Designing a minibinder against NrdI

The target was NrdI from Rhizobium etli, a flavodoxin-like protein associated with ribonucleotide reductase. The site was a largely hydrophobic surface around a short strand, flanked by helices and loops bearing charged side chains. Every structure and binding outcome here was computed, and none was measured.

Target sequence: MGLIVYYSSRSENTHRFVARLGLRAARIPASGADAFHIREPFVLVVPTYSSGDGKGAVPKQVIRCLNDAENRKHIRGVIAAGNSNFGETYGLAGDVISRKCQVPYLYRFELMGTEEDVANVKHGMERFWTREQL

Starting binder, 71 residues: MKRYTFKEALKIAIKEAAKYILKPGVRYEAFKILWNSEADTFTKEELDKILSILKKYGGKSKYSDLDDDDQ

Here is the predicted structure of the unmutated complex.
Amino acid sequence: MGLIVYYSSRSENTHRFVARLGLRAARIPASGADAFHIREPFVLVVPTYSSGDGKGAVPKQVIRCLNDAENRKHIRGVIAAGNSNFGETYGLAGDVISRKCQVPYLYRFELMGTEEDVANVKHGMERFWTREQL
Amino acid sequence: MKRYTFKEALKIAIKEAAKYILKPGVRYEAFKILWNSEADTFTKEELDKILSILKKYGGKSKYSDLDDDDQ
């Protein structure tokens, strides 16, 4: 089964979602001083930040991680957390990463997600890894 | 009649999406068709539905300038 890589802010909303998945996961460190190396295929779970104009939607820590070409070559898809209060920029981090890394935007959910979101992502990730490798 | 594997369909959709400046949510709407499908293979017609979402909503939006910015 493939790897979930994620970042979560101090709110821990994204961490709580990923923990409920029960899948193998690695958390991107908050500090740029810590080395973070990914050497296997992964799907990214990312929160969306926004100033209301859509700039800065992707956390700096995620940008730093994916700017390392040895990490970026392993990304296979993105799942984004959003906030419905952002309107048109709901889940925008997923749009940005999908475009820049040329990977599918697989799923989006609000804040820490519902039980339905958790079930959908667990099922979808199992199918995704089986089908992506075929 | 040609059928496409999930991996083939995914690669084709990614390549098509790269042709356009897409407003937020369009990639999600297109790719969720693949994500939600229980099928192991896809017809050309099914793939074309995915591609048409990307083509129909391609072009400039108020967020198009984000492609070249600090994102």
């Amino acid at each position: 089964m493939g790897l979930i890589v994620y970042y979560s802010s101090r709110s821990e909303n994204t961490h709580r979602f990923v923990a409920r998945l029960g899948l193998r996961a690695a958390r991107i460190p908050a500090s740029g001083a810590d080395a973070f190396h990914i050497r296997e295929p992964f799907v990214l779970v990312v929160p969306t930040y926004s100033s209301g104009d859509g700039k800065g939607a992707v956390p700096k820590q995620v940008i730093r991680c994916l700017n390392d070409a040895e990490n970026r070559k392993h990304i296979r898809g993105v799942i984004a957390a959003g906030n419905s209060n952002f309107g048109e920029t709901y889940g925008l981090a997923g749009d940005v990463i999908s475009r820049k890394c040329q990977v599918p935007y697989l799923y989006r959910f609000e804040l820490m997600g519902t039980e339905e979101d958790v079930a959908n992502v667990k099922h979808g990730m199992e199918r995704f890894w089986t089908r992506e490798q075929l | 009649m040609k059928r496409y594997t999930f991996k083939e369909a995914l690669k084709i959709a990614i390549k098509e999406a790269a042709k356009y400046i897409l407003k937020p949510g369009v990639r999600y709407e297109a790719f969720k068709i693949l994500w939600n499908s229980e099928a192991d293979t896809f017809t050309k017609e099914e793939l074309d539905k995915i591609l048409s979402i990307l083509k129909k909503y391609g072009g400039k939006s108020k967020y198009s300038d984000l492609d070249d910015d600090d994102q």

The binder's second helix initially laid Tyr28, Phe31 and Trp35 along target residues Pro104 to Arg108. Its first helix contributed Phe6, Leu10 and Ile14, and the loop after its second helix met the target's Arg127 and Arg131. Each variant was made from, and compared with, the working design, meaning the best binder up to that point. All mutations were in the binder.

1. With Leu10 to Val and Arg27 to Trp, predicted binding came out weaker than for the starting design. Val10 still touched target Pro104. Trp27 left target Arg99 and hydrogen-bonded to neighbouring Ser98, relieving a close approach of positive charges. The binder also shifted, however, so the loss could not be traced to either side chain.

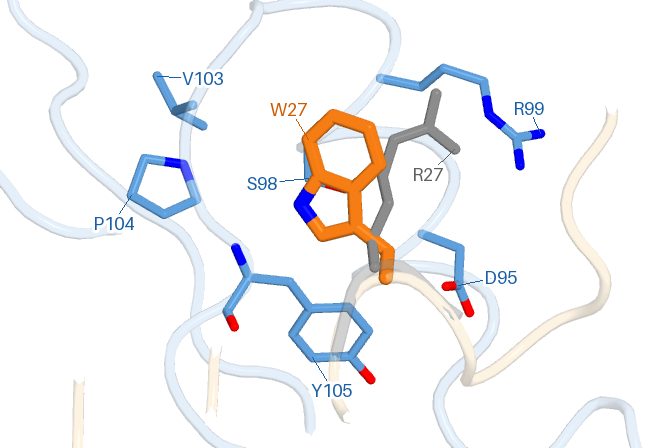
Arg27 to Trp is shown with the old side chain gray, the new one orange, and target residues including Ser98, Arg99 and Tyr105 blue. Each close-up shows one of several predicted models, with close polar atoms joined by dashes; the discussion ignores those that don't recur across predictions.

2. The outcome of Arg27 to Gln and Leu66 to Gln was a predicted loss of binding. Gln27 hydrogen-bonded to the target's Ser98 and Asp95 backbone but lacked arginine's packing against Ser98, Arg99 and Tyr105. Binder position 66 lost only a glancing contact, suggesting that the long arginine was useful despite its charge.

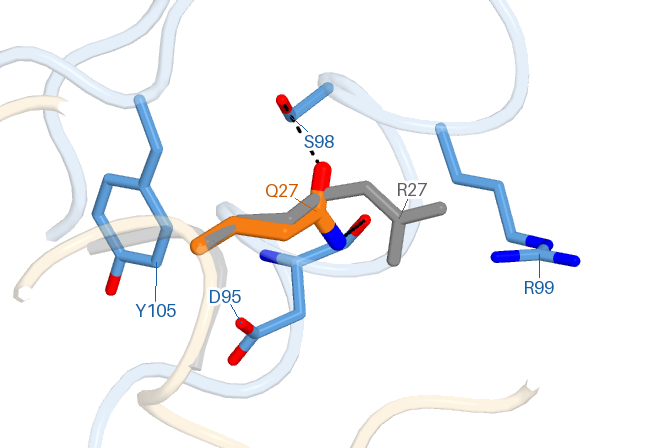
Arg27 to Gln is shown beside target Asp95, Ser98, Arg99 and Tyr105.

3. When Trp35 to Phe and Asn36 to Leu were tried, modelled binding rose. Phe35 kept tryptophan's contacts with target Leu106, Tyr107, Gly124 and Met125 and added Val121 and Phe128, so the smaller ring may have fitted this hydrophobic pocket better. Leu36 rested against target Tyr107, where asparagine had found no steady partner. Either could have helped, and both entered the working design.

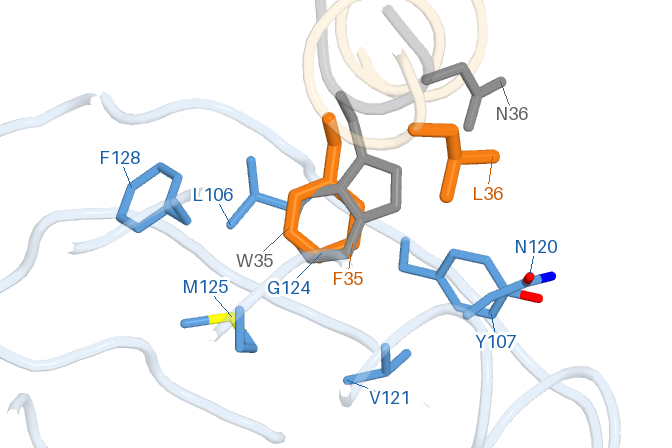
Trp35 to Phe and Asn36 to Leu are shown with target residues including Tyr107, Val121 and Phe128.

4. Under Phe35 to Ile and Leu36 to Gln, predicted affinity moved downward. Within the target's pocket, Ile35 touched only Leu106, although its backbone hydrogen-bonded to target Arg127 and Arg131. Gln36 lost target Tyr107. The shorter, branched isoleucine probably left space that a ring had filled.

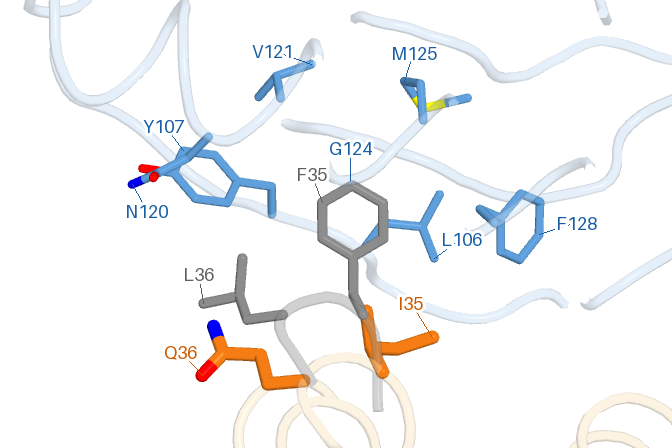
Phe35 to Ile and Leu36 to Gln are shown with target residues including Leu106, Tyr107 and Phe128.

5. With Ile14 to Val and Phe31 to Trp, computed binding came out far weaker. Val14 still met target Gln102, and Trp31 still met target Pro104 and Tyr105, while binder Phe35 lost target Phe128. The larger ring may have disturbed the seating of the helix, but the contacts hardly explained so large a drop.

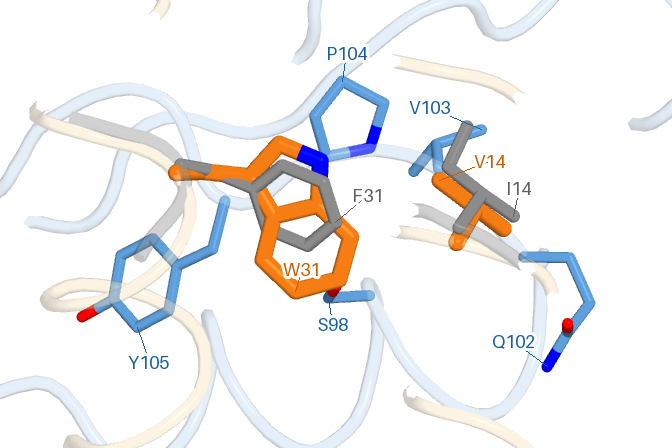
Phe31 to Trp and Ile14 to Val are shown near target Gln102, Pro104 and Tyr105.

6. The outcome of Phe31 to Met and Leu34 to Gln was a large loss of predicted binding. Met31 held target Pro104 but not Tyr105, and position 34 lost its backbone hydrogen bond to target Arg131. Binder Phe35 again parted from target Phe128. A flexible methionine may have been a poor substitute for a flat ring.

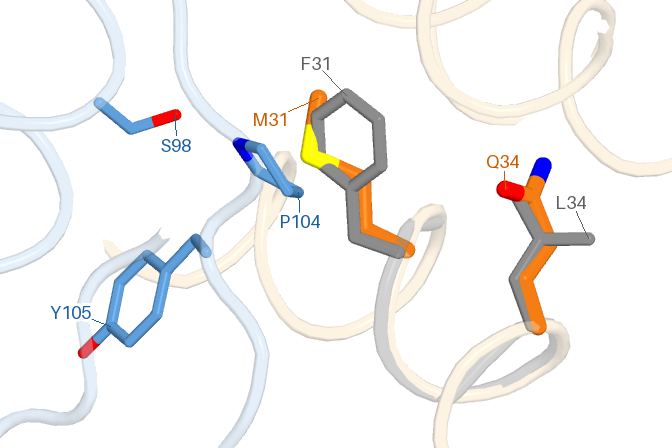
Phe31 to Met and Leu34 to Gln are shown with target Ser98, Pro104 and Tyr105.

7. Arg27 to Trp and Tyr28 to Asp were tried, and modelled binding dropped sharply. Asp28 formed a salt bridge with target Arg108, but both it and binder Leu36 were out of contact with target Tyr107. Trp27 gave up target Arg99. The salt bridge may not have repaid the cost of stripping water from a carboxylate beside target Tyr105.

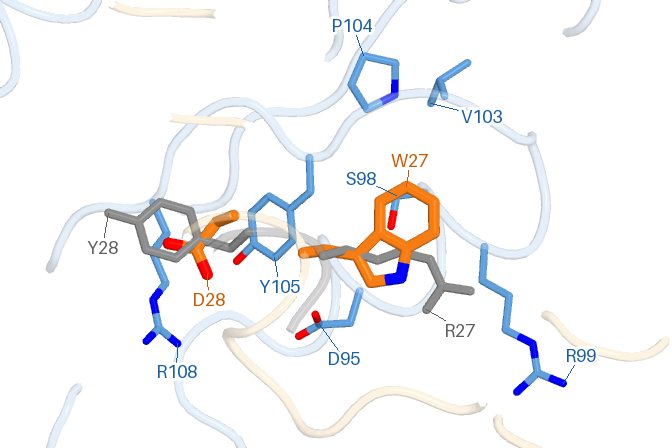
Arg27 to Trp and Tyr28 to Asp are shown near target Arg99, Tyr105 and Arg108.

8. Under Ala13 to Val and Tyr28 to Ala, expected affinity moved upward. Ala28 still touched target Tyr105 and Arg108, while binder Lys32 took over the contact with target Tyr107 and binder Pro24 reached target Glu88. The tyrosine ring thus appeared dispensable. Val13 had no steady target contact, so any contribution was presumably indirect. Both mutations were kept.

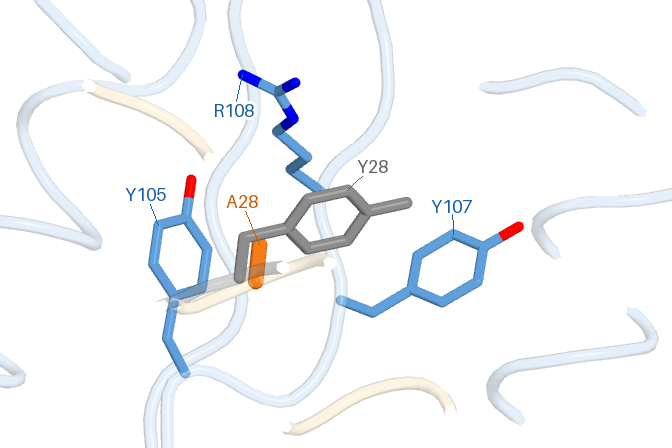
Tyr28 to Ala is shown beside target Tyr105, Tyr107 and Arg108.

9. With Val26 to Thr and Gly58 to Ala, predicted binding came out stronger. Thr26 only grazed target Asp95, and Ala58 had no steady partner, so their own contacts did not explain the gain. Binder Tyr63 gained packing against target Asp53 and Thr89, perhaps because alanine stiffened the loop leading to it. The pair was carried forward.

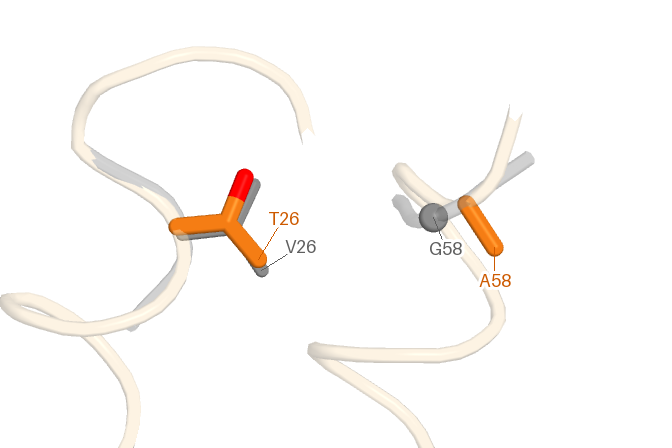
Val26 to Thr and Gly58 to Ala are shown with no target residue near enough to draw.

10. The outcome of Ile21 to Arg, Glu29 to Arg, Glu38 to Asp and Leu51 to Lys was a predicted gain in binding. The shorter Asp38 kept the hydrogen bond to target His123 and added a salt bridge to target Arg127, while binder Asp68 paired with target Arg99. Position 29 lost its salt bridge to target Arg108, and none of the new basic residues steadily touched the target. All four mutations joined the working design, their separate effects unknown.

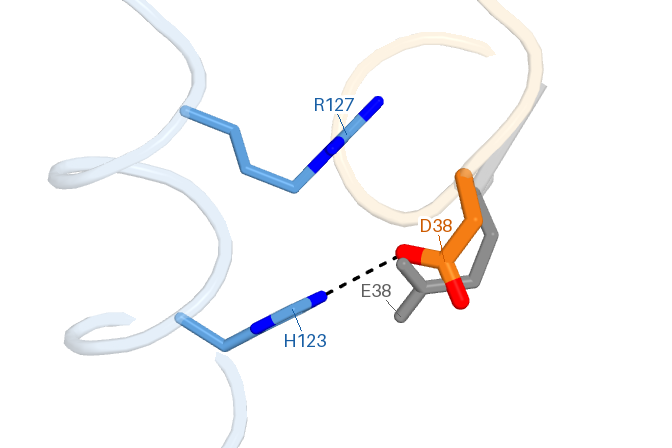
Glu38 to Asp is shown with target His123 and Arg127.

11. When Phe6 to Trp and Asp65 to Thr were tried, modelled binding fell. Trp6 met target Phe128 and Arg131 as phenylalanine had, gaining no partner for its extra bulk, and Thr65 lost target Arg99. Binder Ile14 and Leu36 also lost target Val103 and Tyr107, respectively, suggesting a looser fit.

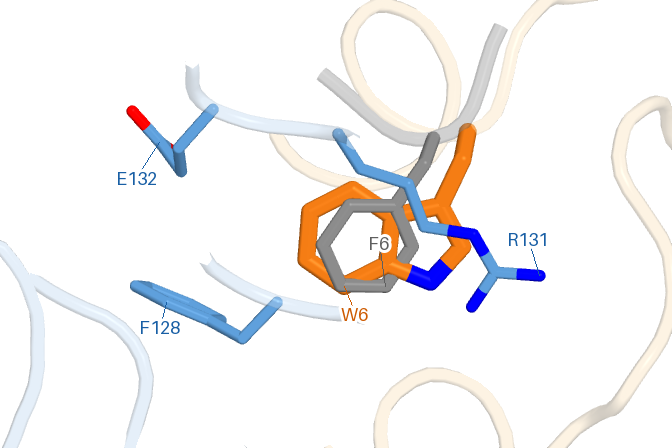
Phe6 to Trp is shown beside target Phe128, Arg131 and Glu132.

12. Under Phe31 to Leu and Leu66 to Lys, computed affinity moved downward. Like methionine earlier, Leu31 reached target Pro104 but not Tyr105, suggesting that hydrophobicity alone was insufficient here. Lys66 lacked the packing on target Gly54 and the backbone hydrogen bond to target Arg99 that leucine had acquired by then.

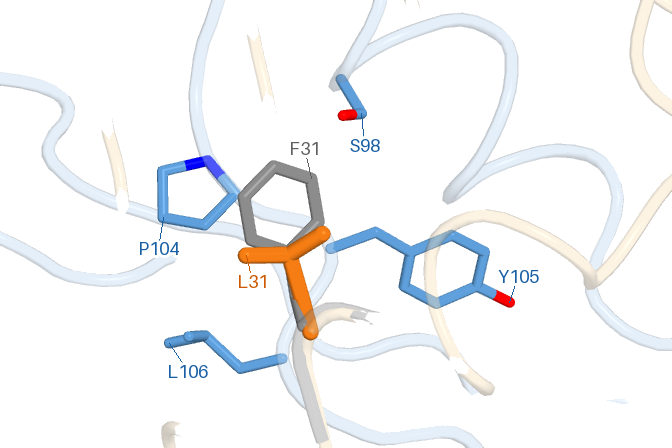
Phe31 to Leu is shown with target Ser98, Pro104, Tyr105 and Leu106.

13. With Ile14 to Val, Leu34 to Glu, Leu36 to Gln and Asp70 to Gln, predicted binding came out far weaker. The variant could not be placed reliably, so its contacts were unknown. Previously, Ile14 had touched target Gln102 and Val103, the Leu34 backbone had bonded to target Arg131, and Leu36 had met target Tyr107 and Asn120; Asp70 had been peripheral. Removing so much hydrophobic surface may have harmed both fold and interface.

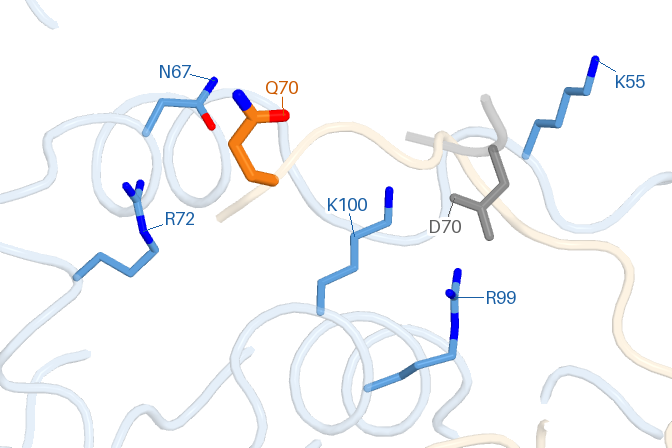
Asp70 to Gln is shown near target Lys55, Arg99 and Lys100, with the variant laid onto the earlier design's pose.

14. The outcome of Ala18 to Thr and Gly25 to Asp was a large predicted loss of binding. Position 25 exchanged its backbone hydrogen bond to target Asp95 for a salt bridge with target Arg108, and binder Leu36, Tyr63 and Asp65 each lost a contact. Glycine may have allowed a close approach that aspartate could not. Thr18 made no steady target contact but could have affected the fold.

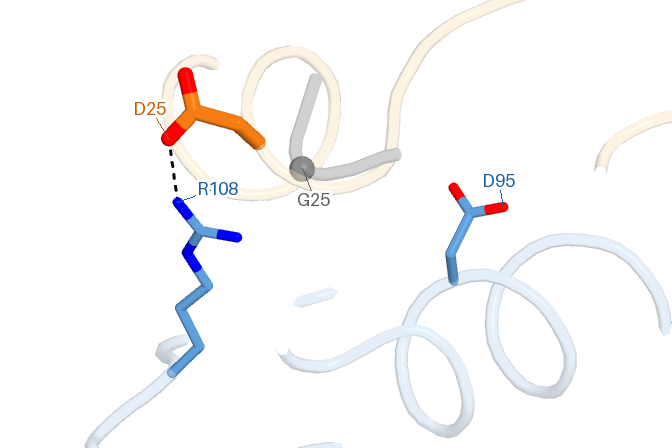
Gly25 to Asp is shown with target Asp95 and Arg108.

15. Leu36 to Tyr and Tyr63 to Gln were tried, and modelled binding dropped steeply. Tyr63 had hydrogen-bonded to the target's Gly52 backbone and lain against its Asp53, Gly54, Glu88 and Thr89; Gln63 kept none of this. Tyr36 retained target Tyr107 and hydrogen-bonded to target Asn120, though binder Phe35 lost target Phe128. Losing the ring at 63 seemed the likelier cause, but it was not tested alone.

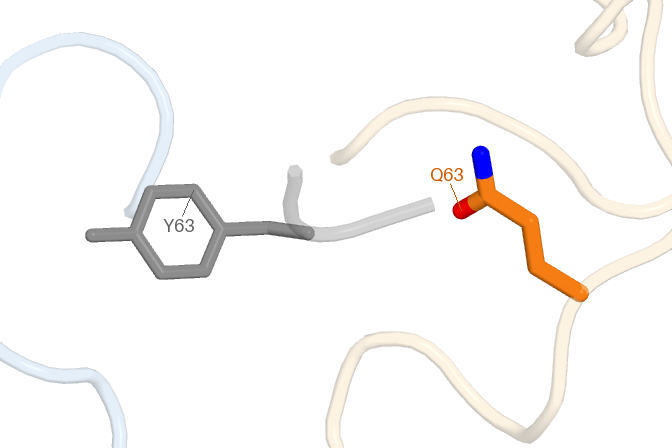
Tyr63 to Gln is shown with the old binder laid onto the new pose and no target residue near enough to draw.

16. Under Leu36 to Asn and Asp38 to Glu, predicted affinity hardly moved. Asn36 replaced leucine's packing with a hydrogen bond to the backbone of target Asn120. Glu38 lost the salt bridge to target Arg127 but added packing against target His123. These exchanges may have balanced out, and the working design stayed unchanged.

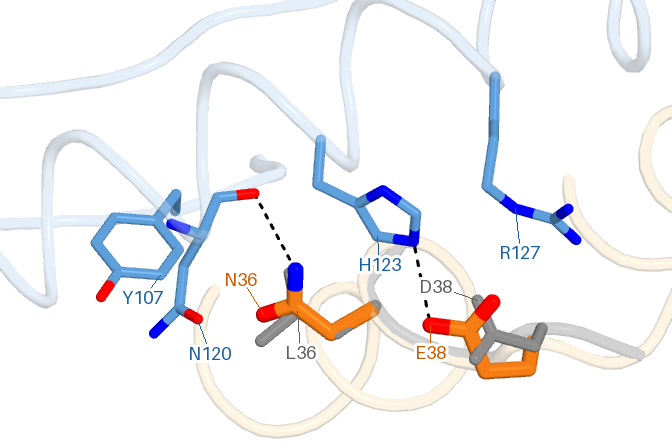
Asp38 to Glu and Leu36 to Asn are shown with target Tyr107, Asn120, His123 and Arg127.

17. With Lys7 to Asn and Phe35 to Trp, computed binding came out far weaker. Position 7 only brushed the target before and after. Trp35 kept all of phenylalanine's partners and added a hydrogen bond to the backbone of target Leu106, so the contacts did not explain the loss. Crowding in the pocket was one possibility, consistent with variant 3.

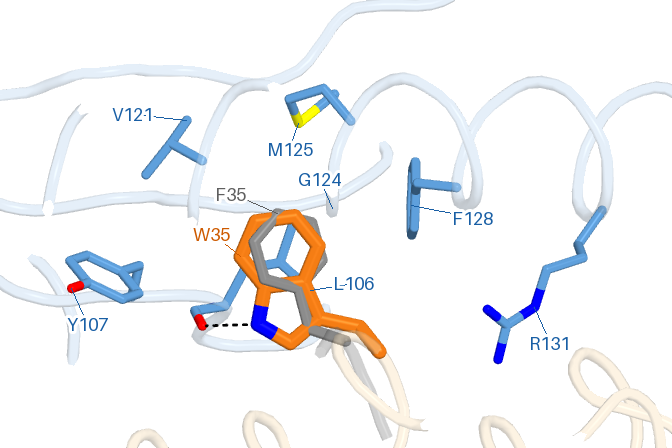
Phe35 to Trp is shown among target residues including Leu106, Val121, Met125 and Phe128.

18. The outcome of Gly25 to Arg, Arg27 to Trp, Phe35 to Asn and Asp68 to Gln was a large loss of predicted binding. No dependable arrangement of the complex emerged. The mutations replaced the glycine beside target Asp95, the arginine against target Tyr105, the pocket-filling ring and the acid paired with target Arg99. Any of these could have mattered.

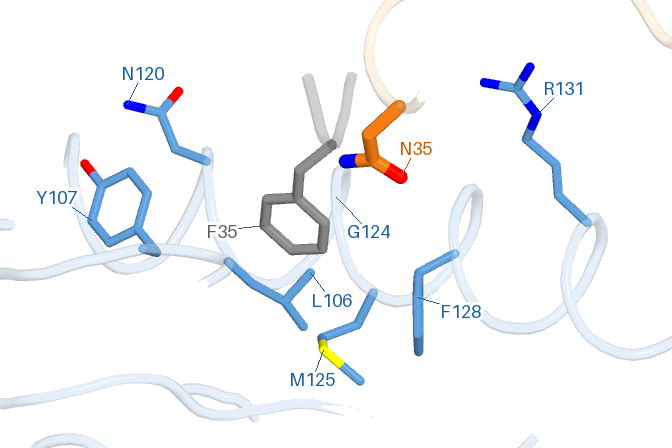
Phe35 to Asn is shown with target residues including Leu106, Tyr107, Met125 and Phe128.

19. When Lys7 to Asn and Arg27 to Glu were tried, modelled binding fell sharply. Asn7 remained marginal to the interface. Glu27 kept contact with target Arg99 and Tyr105 and hydrogen-bonded to target Ser98, but sat near the negative charge of target Asp95. Charge reversal may therefore have traded one repulsion for another. Binder Asp38 also lost its salt bridge to target Arg127.

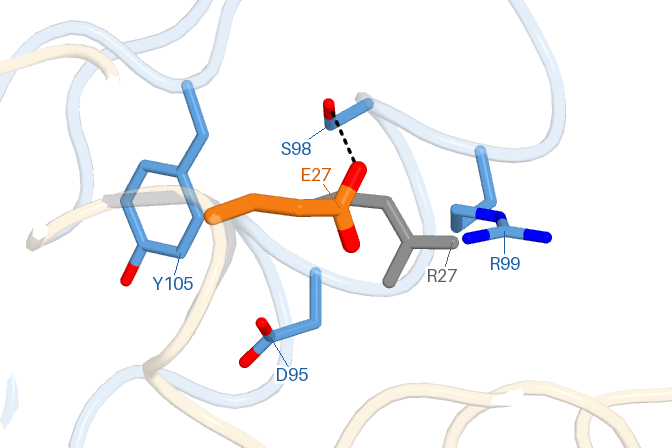
Arg27 to Glu is shown beside target Asp95, Ser98, Arg99 and Tyr105.

The best design was variant 10, which had a confidently modelled interface and was predicted to bind far better than the start. It carried Ala13 to Val, Ile21 to Arg, Val26 to Thr, Tyr28 to Ala, Glu29 to Arg, Trp35 to Phe, Asn36 to Leu, Glu38 to Asp, Leu51 to Lys and Gly58 to Ala.

Final sequence: MKRYTFKEALKIVIKEAAKYRLKPGTRARAFKILFLSDADTFTKEELDKIKSILKKYAGKSKYSDLDDDDQ

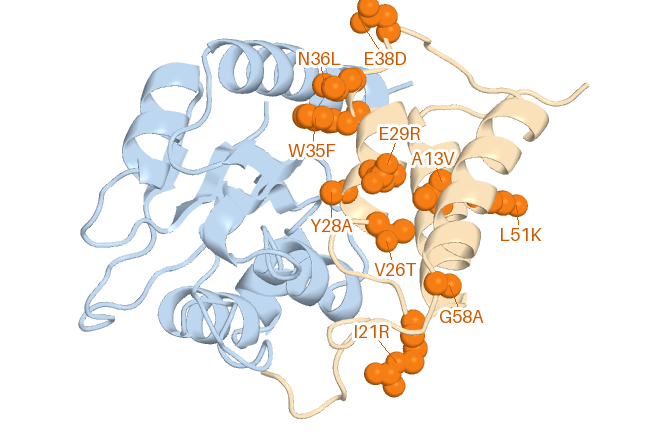
The whole final complex is shown with the target pale blue, the binder pale orange, and side chains that differ from the start as orange spheres.

Because mutations always came in groups, preferences at single positions remained inferences. The predictions favored a hydrophobic core on the binder's second helix, with Phe31 against target Pro104 and Tyr105, and Phe35 in the pocket between target Leu106 and Phe128. Binder Phe6, Leu10 and Ile14 supported it from the first helix. Around this core they favored glycine at binder position 25, arginine at 27, a small neutral residue at 28, and tyrosine at 63 against the target's loops. Binder Asp38, Asp40 and Asp68 complemented target Arg127 and Arg99, although the binder pair Asn36 and Glu38 did about as well as Leu36 and Asp38. The predictions disfavored variants with larger or non-aromatic side chains at binder positions 31 and 35, or acids at 25, 27 and 28, even when these brought a new hydrogen bond or salt bridge.